Researcher: The target is a bacterial cytidyltransferase-like domain-containing protein.

Target sequence: MDPMNNLRRLGMVARWKPVHLGHAAVLEALLDQAEEVVIGIGSSNRYDLHNPFTLDETAEMIRRVLGDDGRYSLIPVPDLGHGPRWREMVAGLMGPLDLFVTANAYVRDLLQDVYPITHPVRLVPPERRIPLDGTAVRKAMARGDGWRPLVPPPVAALIDERGLAQRFRREFGLATLALDTPPPID

Starting minibinder sequence: MSDEDQKDIKYGDFYVSAVSLGDVIYVFYGLKNEDPSLEPIATTKTFEEAVKVAKEAIDKIKKQ

Folding the sequences together gives this model.
């Protein structure tokens, strides 16, 4: 085992909706880098076209990827409609961090005065990076096929067990297909 | 760990992140409310070129 370049405490906030293979690679990299990882579930107070899975469903997806590892914790991070208040909330919820991880430039802008920040591209080696985003997964789910290979098998199992793909398609499918999105997957 | 080797700008509804890693600058863009992909849209040698390439790519998306 290589010596871990361990930090004591990392944090990251993302939406995780749904947890897909790209997310899983990042989540696993966080645990490889630190003794403790605080994972924020963003937009935890929304249920809509862009947030079609609940806090509880999203938390369970993350747990199915990471297992019963005592080194991580999940926290809800609601939208407040006010960046400075959101920054203060996140700082309070997560406490001191050696590093905050985000690929989201808006989140970096809000938190860069509070935490040292890194982009997850620096943590995931090239051979483990997955060219995928949540919009691509949700569009596949709206089409009714092709989504299962885009998520970890335990996440696919959860989605099947709770009928979440059928629910998604019924509630958000047409609206999702109408969205103008740039899919980077070829 | 410092992120001084990264430049972010807002361009319309998109954010651009130019991340220096080794001798290369990785170029990303994303929306405020999305989790961006880790697949860069380009690699460049300078932050100025990274910003230009990102804006051009975003402009093409808007015209589709």
């Amino acid at each position: 085992m290589d010596p871990m370049n361990n930090l004591r405490r990392l944090g990251m906030v993302a939406r995780w909706k749904p947890v897909h293979l790209g997310h899983a690679a990042v989540l696993e990299a966080l645990l490889d880098q630190a003794e403790e990882v605080v994972i924020g579930i963003g937009s935890s107070n929304r249920y809509d076209l862009h947030n079609p899975f609940t806090l509880d469903e999203t938390a369970e997806m993350i747990r199915r990827v990471l297992g019963d590892d005592g080194r991580y914790s999940l926290i809800p991070v609601p939208d407040l409609g006010h960046g400075p208040r959101w920054r203060e909330m996140v700082a309070g919820l997560m406490g001191p961090l050696d590093l905050f991880v985000t690929a989201n430039a808006y989140v970096r802008d809000l938190l860069q005065d509070v935490y040292p920040i890194t982009h997850p591209v620096r943590l995931v080696p090239p051979e483990r990076r997955i060219p995928l985003d949540g919009t691509a997964v949700r569009k596949a789910m709206a089409r009714g096929d092709g989504w299962r290979p885009l998520v970890p098998p335990p996440v696919a199992a959860l989605i099947d067990e709770r009928g979440l793909a059928q629910r998604f398609r019924r509630e958000f499918g047409l609206a999702t297909l109408a969205l103008d999105t740039p899919p980077p997957i070829d | 760990m410092s992120d001084e080797d990264q430049k972010d700008i807002k361009y319309g509804d998109f954010y651009v992140s130019a991340v220096s890693l080794g001798d290369v600058i990785y170029v990303f863009y994303g929306l405020k409310n999305e989790d961006p992909s880790l697949e860069p849209i380009a690699t460049t040698k300078t932050f100025e070129e990274a910003v230009k390439v990102a804006k051009e790519a975003i402009d093409k998306i808007k015209k589709q």

Modeller: All structures and outcomes here are computed predictions, plausible but unverified by measurement.

Researcher: What's the binding verdict on the first round's binder edits, D8Q, S20E and L38W?

Modeller: Unfavorable: much weaker predicted binding, so the start remains the reference. There, binder Asp8 forms a salt bridge with target Arg108, Ser20's backbone hydrogen-bonds to target Arg122, and Leu38 nestles against target Pro120, Val121 and Val124. The variant cannot be placed reliably; lost charge or added bulk may be responsible.

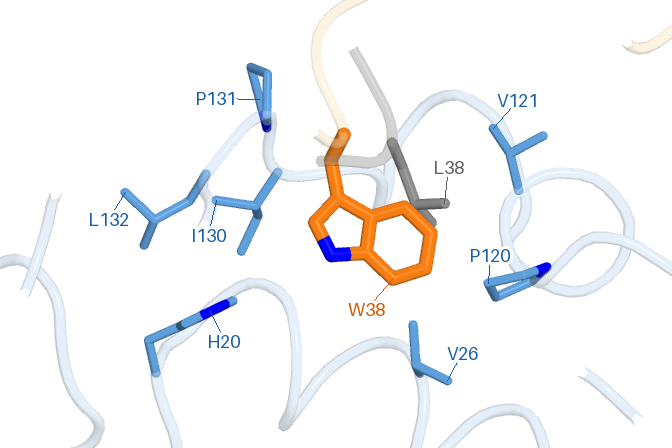
L38W near target Pro120, Val121 and Pro131, with the old side chain gray, the new one orange and target residues blue. Dashes in these pictures mark polar contacts in a single prediction; some don't hold up in repeat predictions, and the text doesn't count them.

Researcher: How does D35E compare with the reference in affinity?

Modeller: It is predicted to outperform the reference, and replaces it. The longer loop residue keeps its contacts with target Ala14 and Arg15 but gives up Trp16 and His23. The binder shifts, its Glu34 gaining a hydrogen bond to target His50 while its Lys32 leaves target Asn104 and Tyr106. The benefit may come from that repositioning.

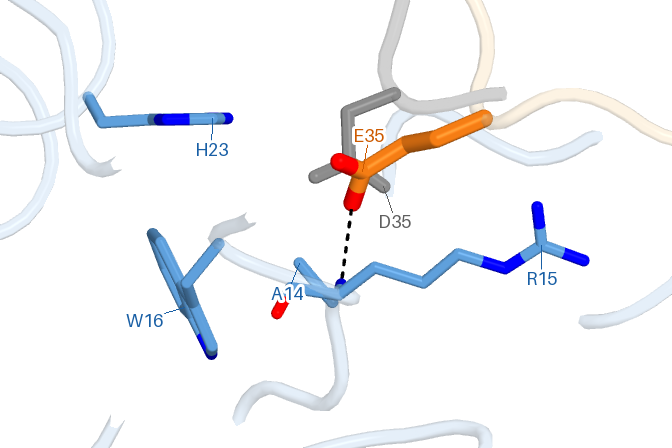
D35E beside target Ala14, Arg15, Trp16 and His23.

Researcher: Do Y11H, E35Q and E39G make a weaker or stronger partner?

Modeller: Far weaker, the predictions suggest. Binder Gln35 still hydrogen-bonds to target Arg15's backbone but loses its packing, and Gly39 only grazes target Pro131 and Leu132, where glutamate rested. Binder position 11 has no stable contact either way, so the loop edits are likelier causes.

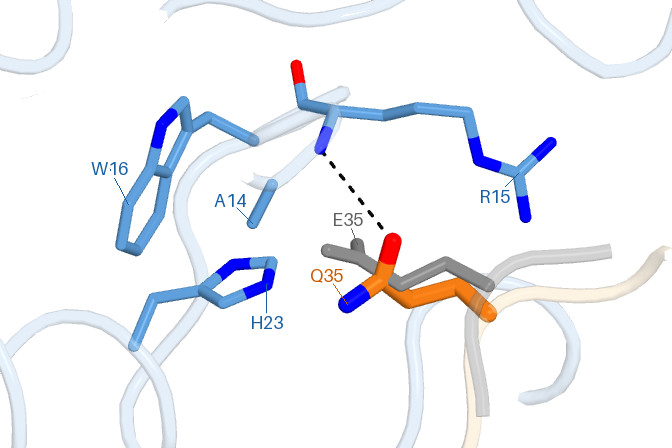
E35Q beside target Ala14, Arg15, Trp16 and His23.

Researcher: Would swapping the reference for the P36A variant improve our hit?

Modeller: No, a predicted setback. Alanine touches target Ala103 and Asn104 as proline does, but neighboring binder Glu35 stops packing against target Arg15. Proline's rigid ring may help hold the loop in shape.

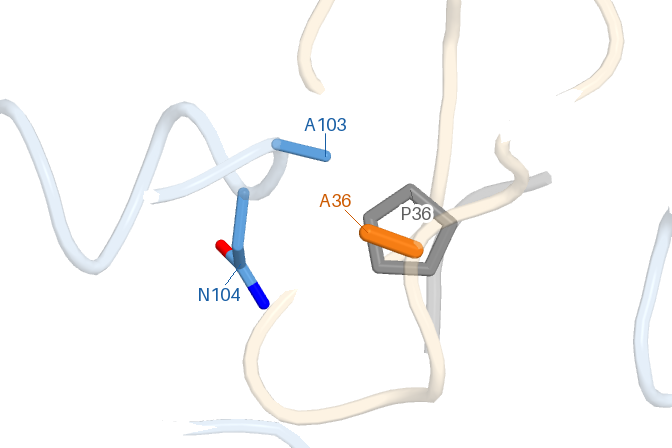
P36A beside target Ala103 and Asn104.

Researcher: Do L21Y, A57F and I61M strengthen or weaken the complex?

Modeller: They weaken it in the model. Binder Tyr21 meets target Arg122 as leucine does. In the binder's helix, Phe57 settles against target Ile185, while Met61 keeps target Pro183 but loses Pro182. These contacts don't clearly explain the decline.

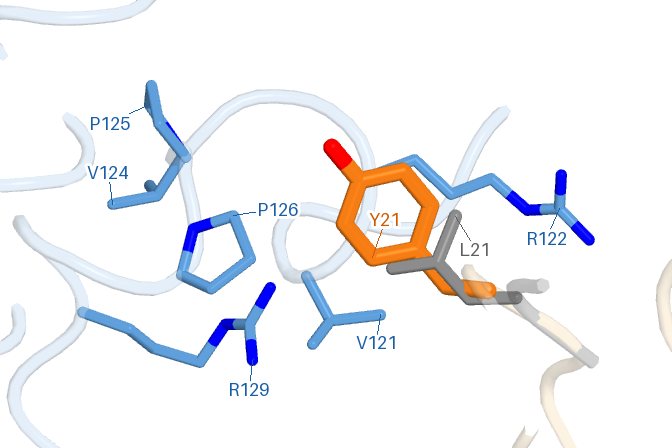
L21Y near target Val121, Arg122 and Val124.

Researcher: Can Q6W, Y15F and I25A be regarded as beneficial for engaging the target?

Modeller: Yes, they are predicted to be beneficial, and all enter the reference. In the binder's first strand, Gln6 touches only target Arg108, whereas Trp6 also covers Ile117, Thr118 and His119. Binder Phe15 adds target Asn104 to Ala105 and Tyr106, and position 25 makes no lasting contact. Tryptophan's broad ring plausibly helps, though its effect isn't isolated.

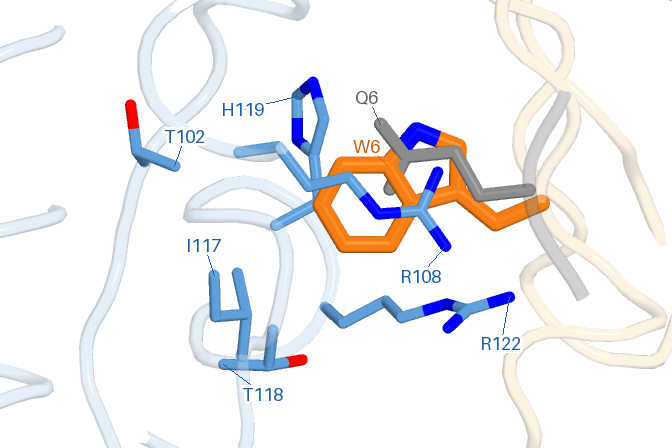
Q6W beside target Arg108, Ile117, Thr118 and His119.

Researcher: What's the verdict on F14Y, E34Q and E35M?

Modeller: Unfavorable: much weaker predicted binding, with no dependable pose. In the current reference, binder Glu34 pairs with target Arg15, Glu35 hydrogen-bonds to target Trp16 and His23, and Phe14's backbone bonds to target Tyr106. Removing both acids probably undermines the loop's polar attachment.

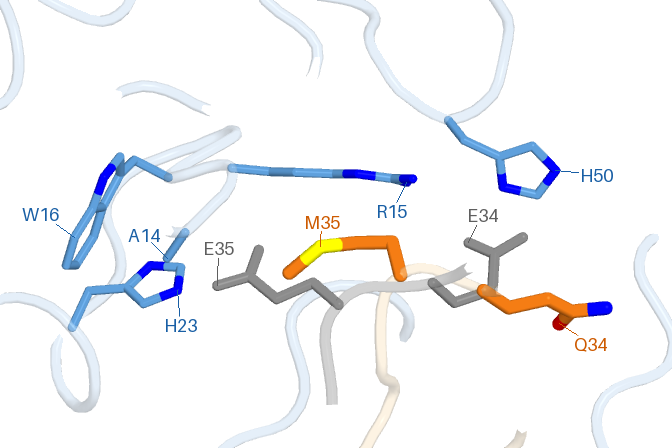
E35M and E34Q laid onto the earlier design's pose, near target Arg15, Trp16, His23 and His50.

Researcher: How does the variant with F28Y, S37N and I41V compare in affinity?

Modeller: It is predicted to fall far short of the reference. Beforehand, binder Phe28 lies against target His119 and Val121, Ser37 against target Asp133, and Ile41 against target Ile185. Tyrosine's hydroxyl might fit poorly, but the variant's placement is too uncertain to tell.

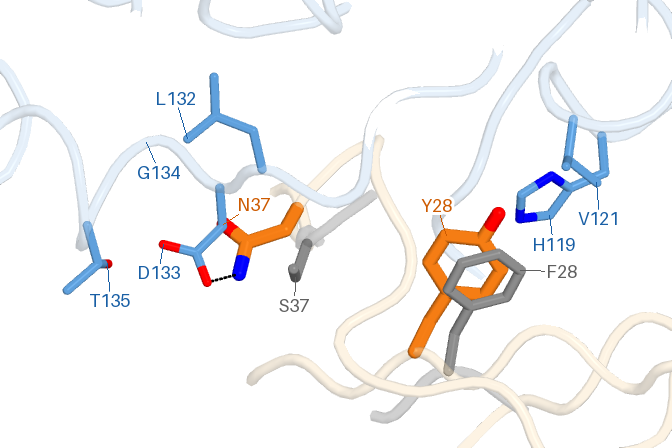
S37N and F28Y with target His119, Val121 and Asp133.

Researcher: Is the binder a weaker or stronger partner with M1Y, D3K and K60S?

Modeller: Much weaker, as modelled. Binder residue 1 moves from target Arg122 to Ile117, and Ser60 loses lysine's hydrogen bond to the backbone of target Ile185, perhaps for lack of reach. Binder position 3 has no settled contact either way. The size of the drop is hard to explain from this.

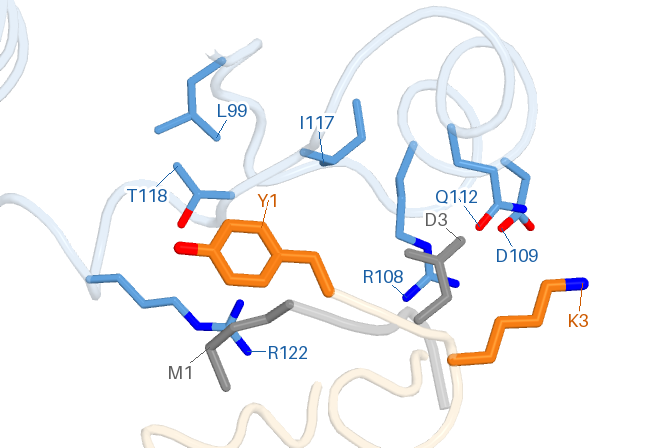
M1Y and D3K, with the old binder laid onto the new pose, near target Ile117 and Arg122.

Researcher: Would adopting K10I, V24I and E35D improve our hit?

Modeller: Yes, a predicted improvement, and this becomes the reference. Binder Ile10 stays against target Ala105 and Tyr106, giving up lysine's salt bridge to target Asp109. Binder Asp35 regains packing with target Ala14 and His23 and a hydrogen bond to Arg15's backbone, while position 24 stays off the interface. Since glutamate won earlier at 35, either the surroundings now suit aspartate or the other edits supply the gain.

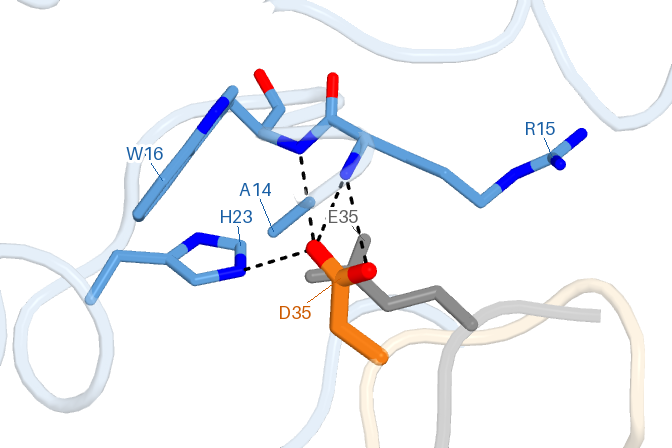
E35D beside target Ala14, Arg15, Trp16 and His23.

Researcher: Do K32S, D35M and E39P strengthen or weaken the complex?

Modeller: They weaken the predicted complex greatly, leaving its arrangement unresolved. In the reference, binder Lys32 contacts target Asn104 and Tyr106, and Glu39 rests on target Pro131. Methionine cannot reproduce Asp35's hydrogen bonds to target Arg15, Trp16 and His23, and proline may distort the loop.

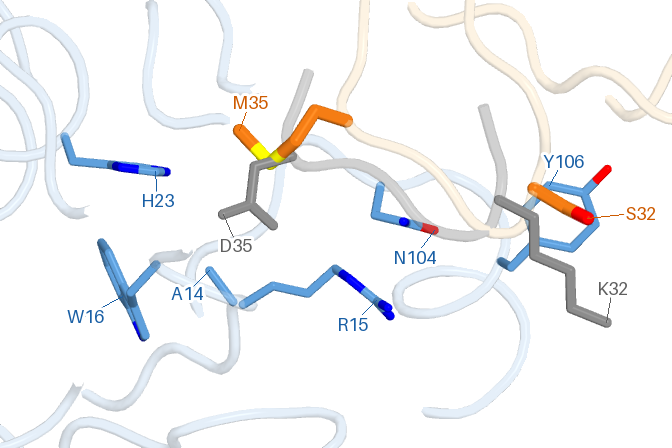
D35M and K32S laid onto the earlier design's pose, near target Arg15, His23, Asn104 and Tyr106.

Researcher: Can this round's W6H, D8W and K60F be considered beneficial?

Modeller: No, they are predicted to be highly detrimental. Binder His6 hydrogen-bonds to target His119's backbone but loses tryptophan's contacts with Arg108 and Ile117. Binder Trp8 touches more of the target yet forfeits the Arg108 salt bridge, and Phe60 loses a faint contact with target Ile185. The added packing apparently cannot repay the losses.

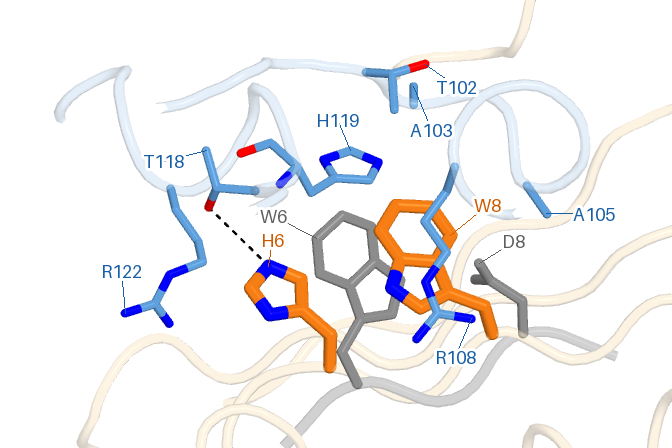
W6H and D8W near target Ala105, Arg108, Thr118 and His119.

Researcher: What's the binding verdict on S20W, L21D and L38Y?

Modeller: Unfavorable: far weaker binding is expected. Binder Trp20 loses serine's hydrogen bonds to target Arg122, and Asp21 loses leucine's packing there. Binder Tyr38 keeps target Pro120 but leaves Val121 and Val124 for a patch including Met12, His23 and Val26. Both the loosened strand and the relocated side chain could contribute.

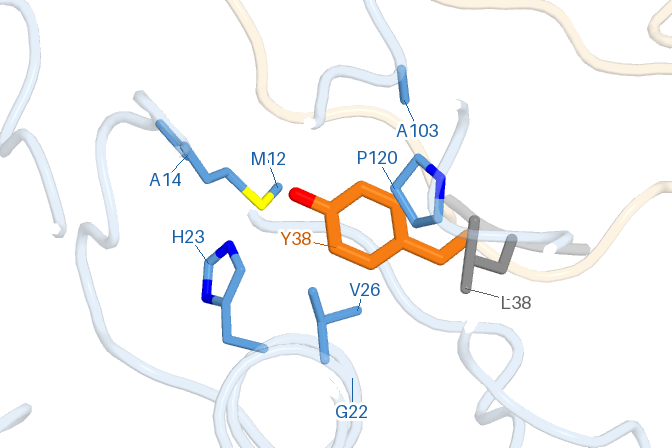
L38Y among target Met12, His23, Val26 and Pro120.

Researcher: How does affinity compare with W6H, L38Y and E39K?

Modeller: The prediction falls far below the reference, and gives no trustworthy pose. The edits shrink binder Trp6 over target Ile117 and Thr118, enlarge Leu38 beside target Val121, and reverse Glu39's charge next to target Pro131. Any of these could be responsible.

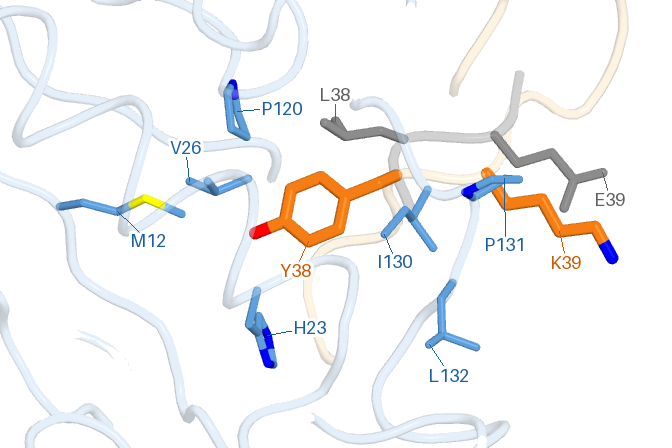
L38Y and E39K near target Val26, Pro120 and Pro131.

Researcher: Do S20L, F28Y and E34Q give a weaker or stronger partner?

Modeller: Much weaker, it appears from the model, and the new contacts are uncertain. Leucine lacks binder Ser20's hydroxyl for bonding to target Arg122, and glutamine cannot keep binder Glu34's salt bridge, now with target Arg138. Binder Tyr28 again adds a polar group where phenylalanine meets target Val121.

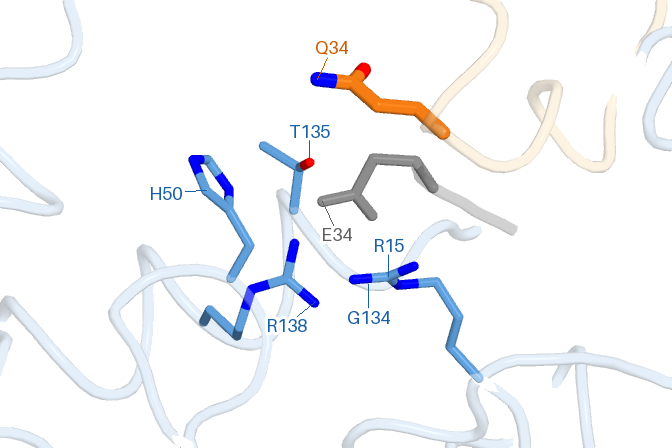
E34Q laid onto the earlier design's pose, near target Arg15, His50 and Arg138.

Researcher: Would switching to Q64M improve our hit?

Modeller: No, it's a lateral change in predicted binding, so the reference stays. The binder's terminal glutamine skims target Pro183, whereas methionine leans on Pro182. A contact at a probably mobile chain end may count for little.

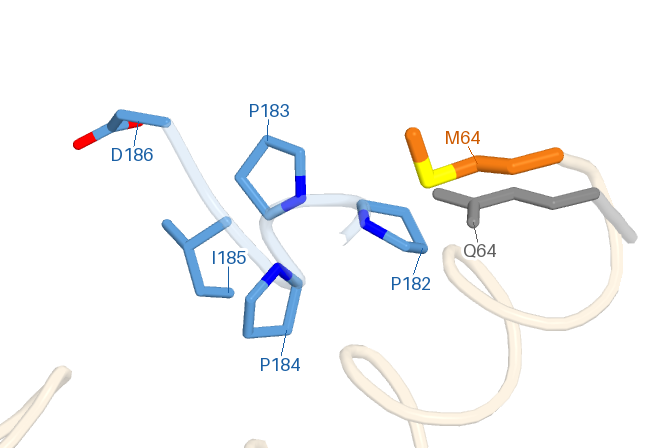
Q64M near target Pro182, Pro183 and Ile185.

Researcher: Which design is best overall?

Modeller: The round ten reference, predicted to bind far better than the start, with a confidently modelled interface. It carries Q6W, K10I, Y15F, V24I and I25A, with binder position 35 back at aspartate.

Its sequence: MSDEDWKDIIYGDFFVSAVSLGDIAYVFYGLKNEDPSLEPIATTKTFEEAVKVAKEAIDKIKKQ

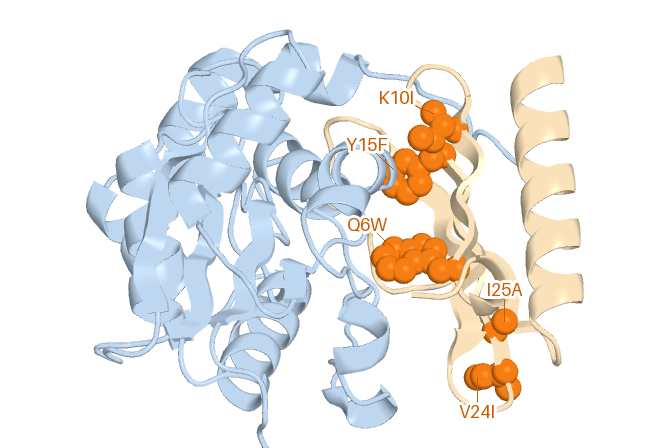
The whole final complex, with the target pale blue, the binder pale orange and side chains that differ from the start as orange spheres.

Researcher: What does this target want from a binder?

Modeller: The predictions favor an acidic binder loop: Glu34 near target Arg138 or Arg15, aspartate or glutamate at 35 by target Arg15, Trp16 and His23, then Pro36 against target Ala103. Binder Leu38 suits the hydrophobic patch of target Pro120, Val121 and Val124, with Glu39 beside target Pro131.

Along the binder's strands, they favor a broad aromatic at 6 over target Ile117 to His119, nonpolar Ile10 and Phe15 against target Ala105 and Tyr106, and Phe28 against target Val121. Binder Asp8 supplies a countercharge for target Arg108, while small, polar Ser20 and nonpolar Leu21 hold target Arg122.

They disfavor neutralizing those acids, replacing Pro36 with alanine, putting histidine at 6 or tyrosine at 28, and enlarging binder residues 20 or 38. Most of these preferences are inferred from combined edits; only D35E, P36A and the neutral Q64M are seen alone.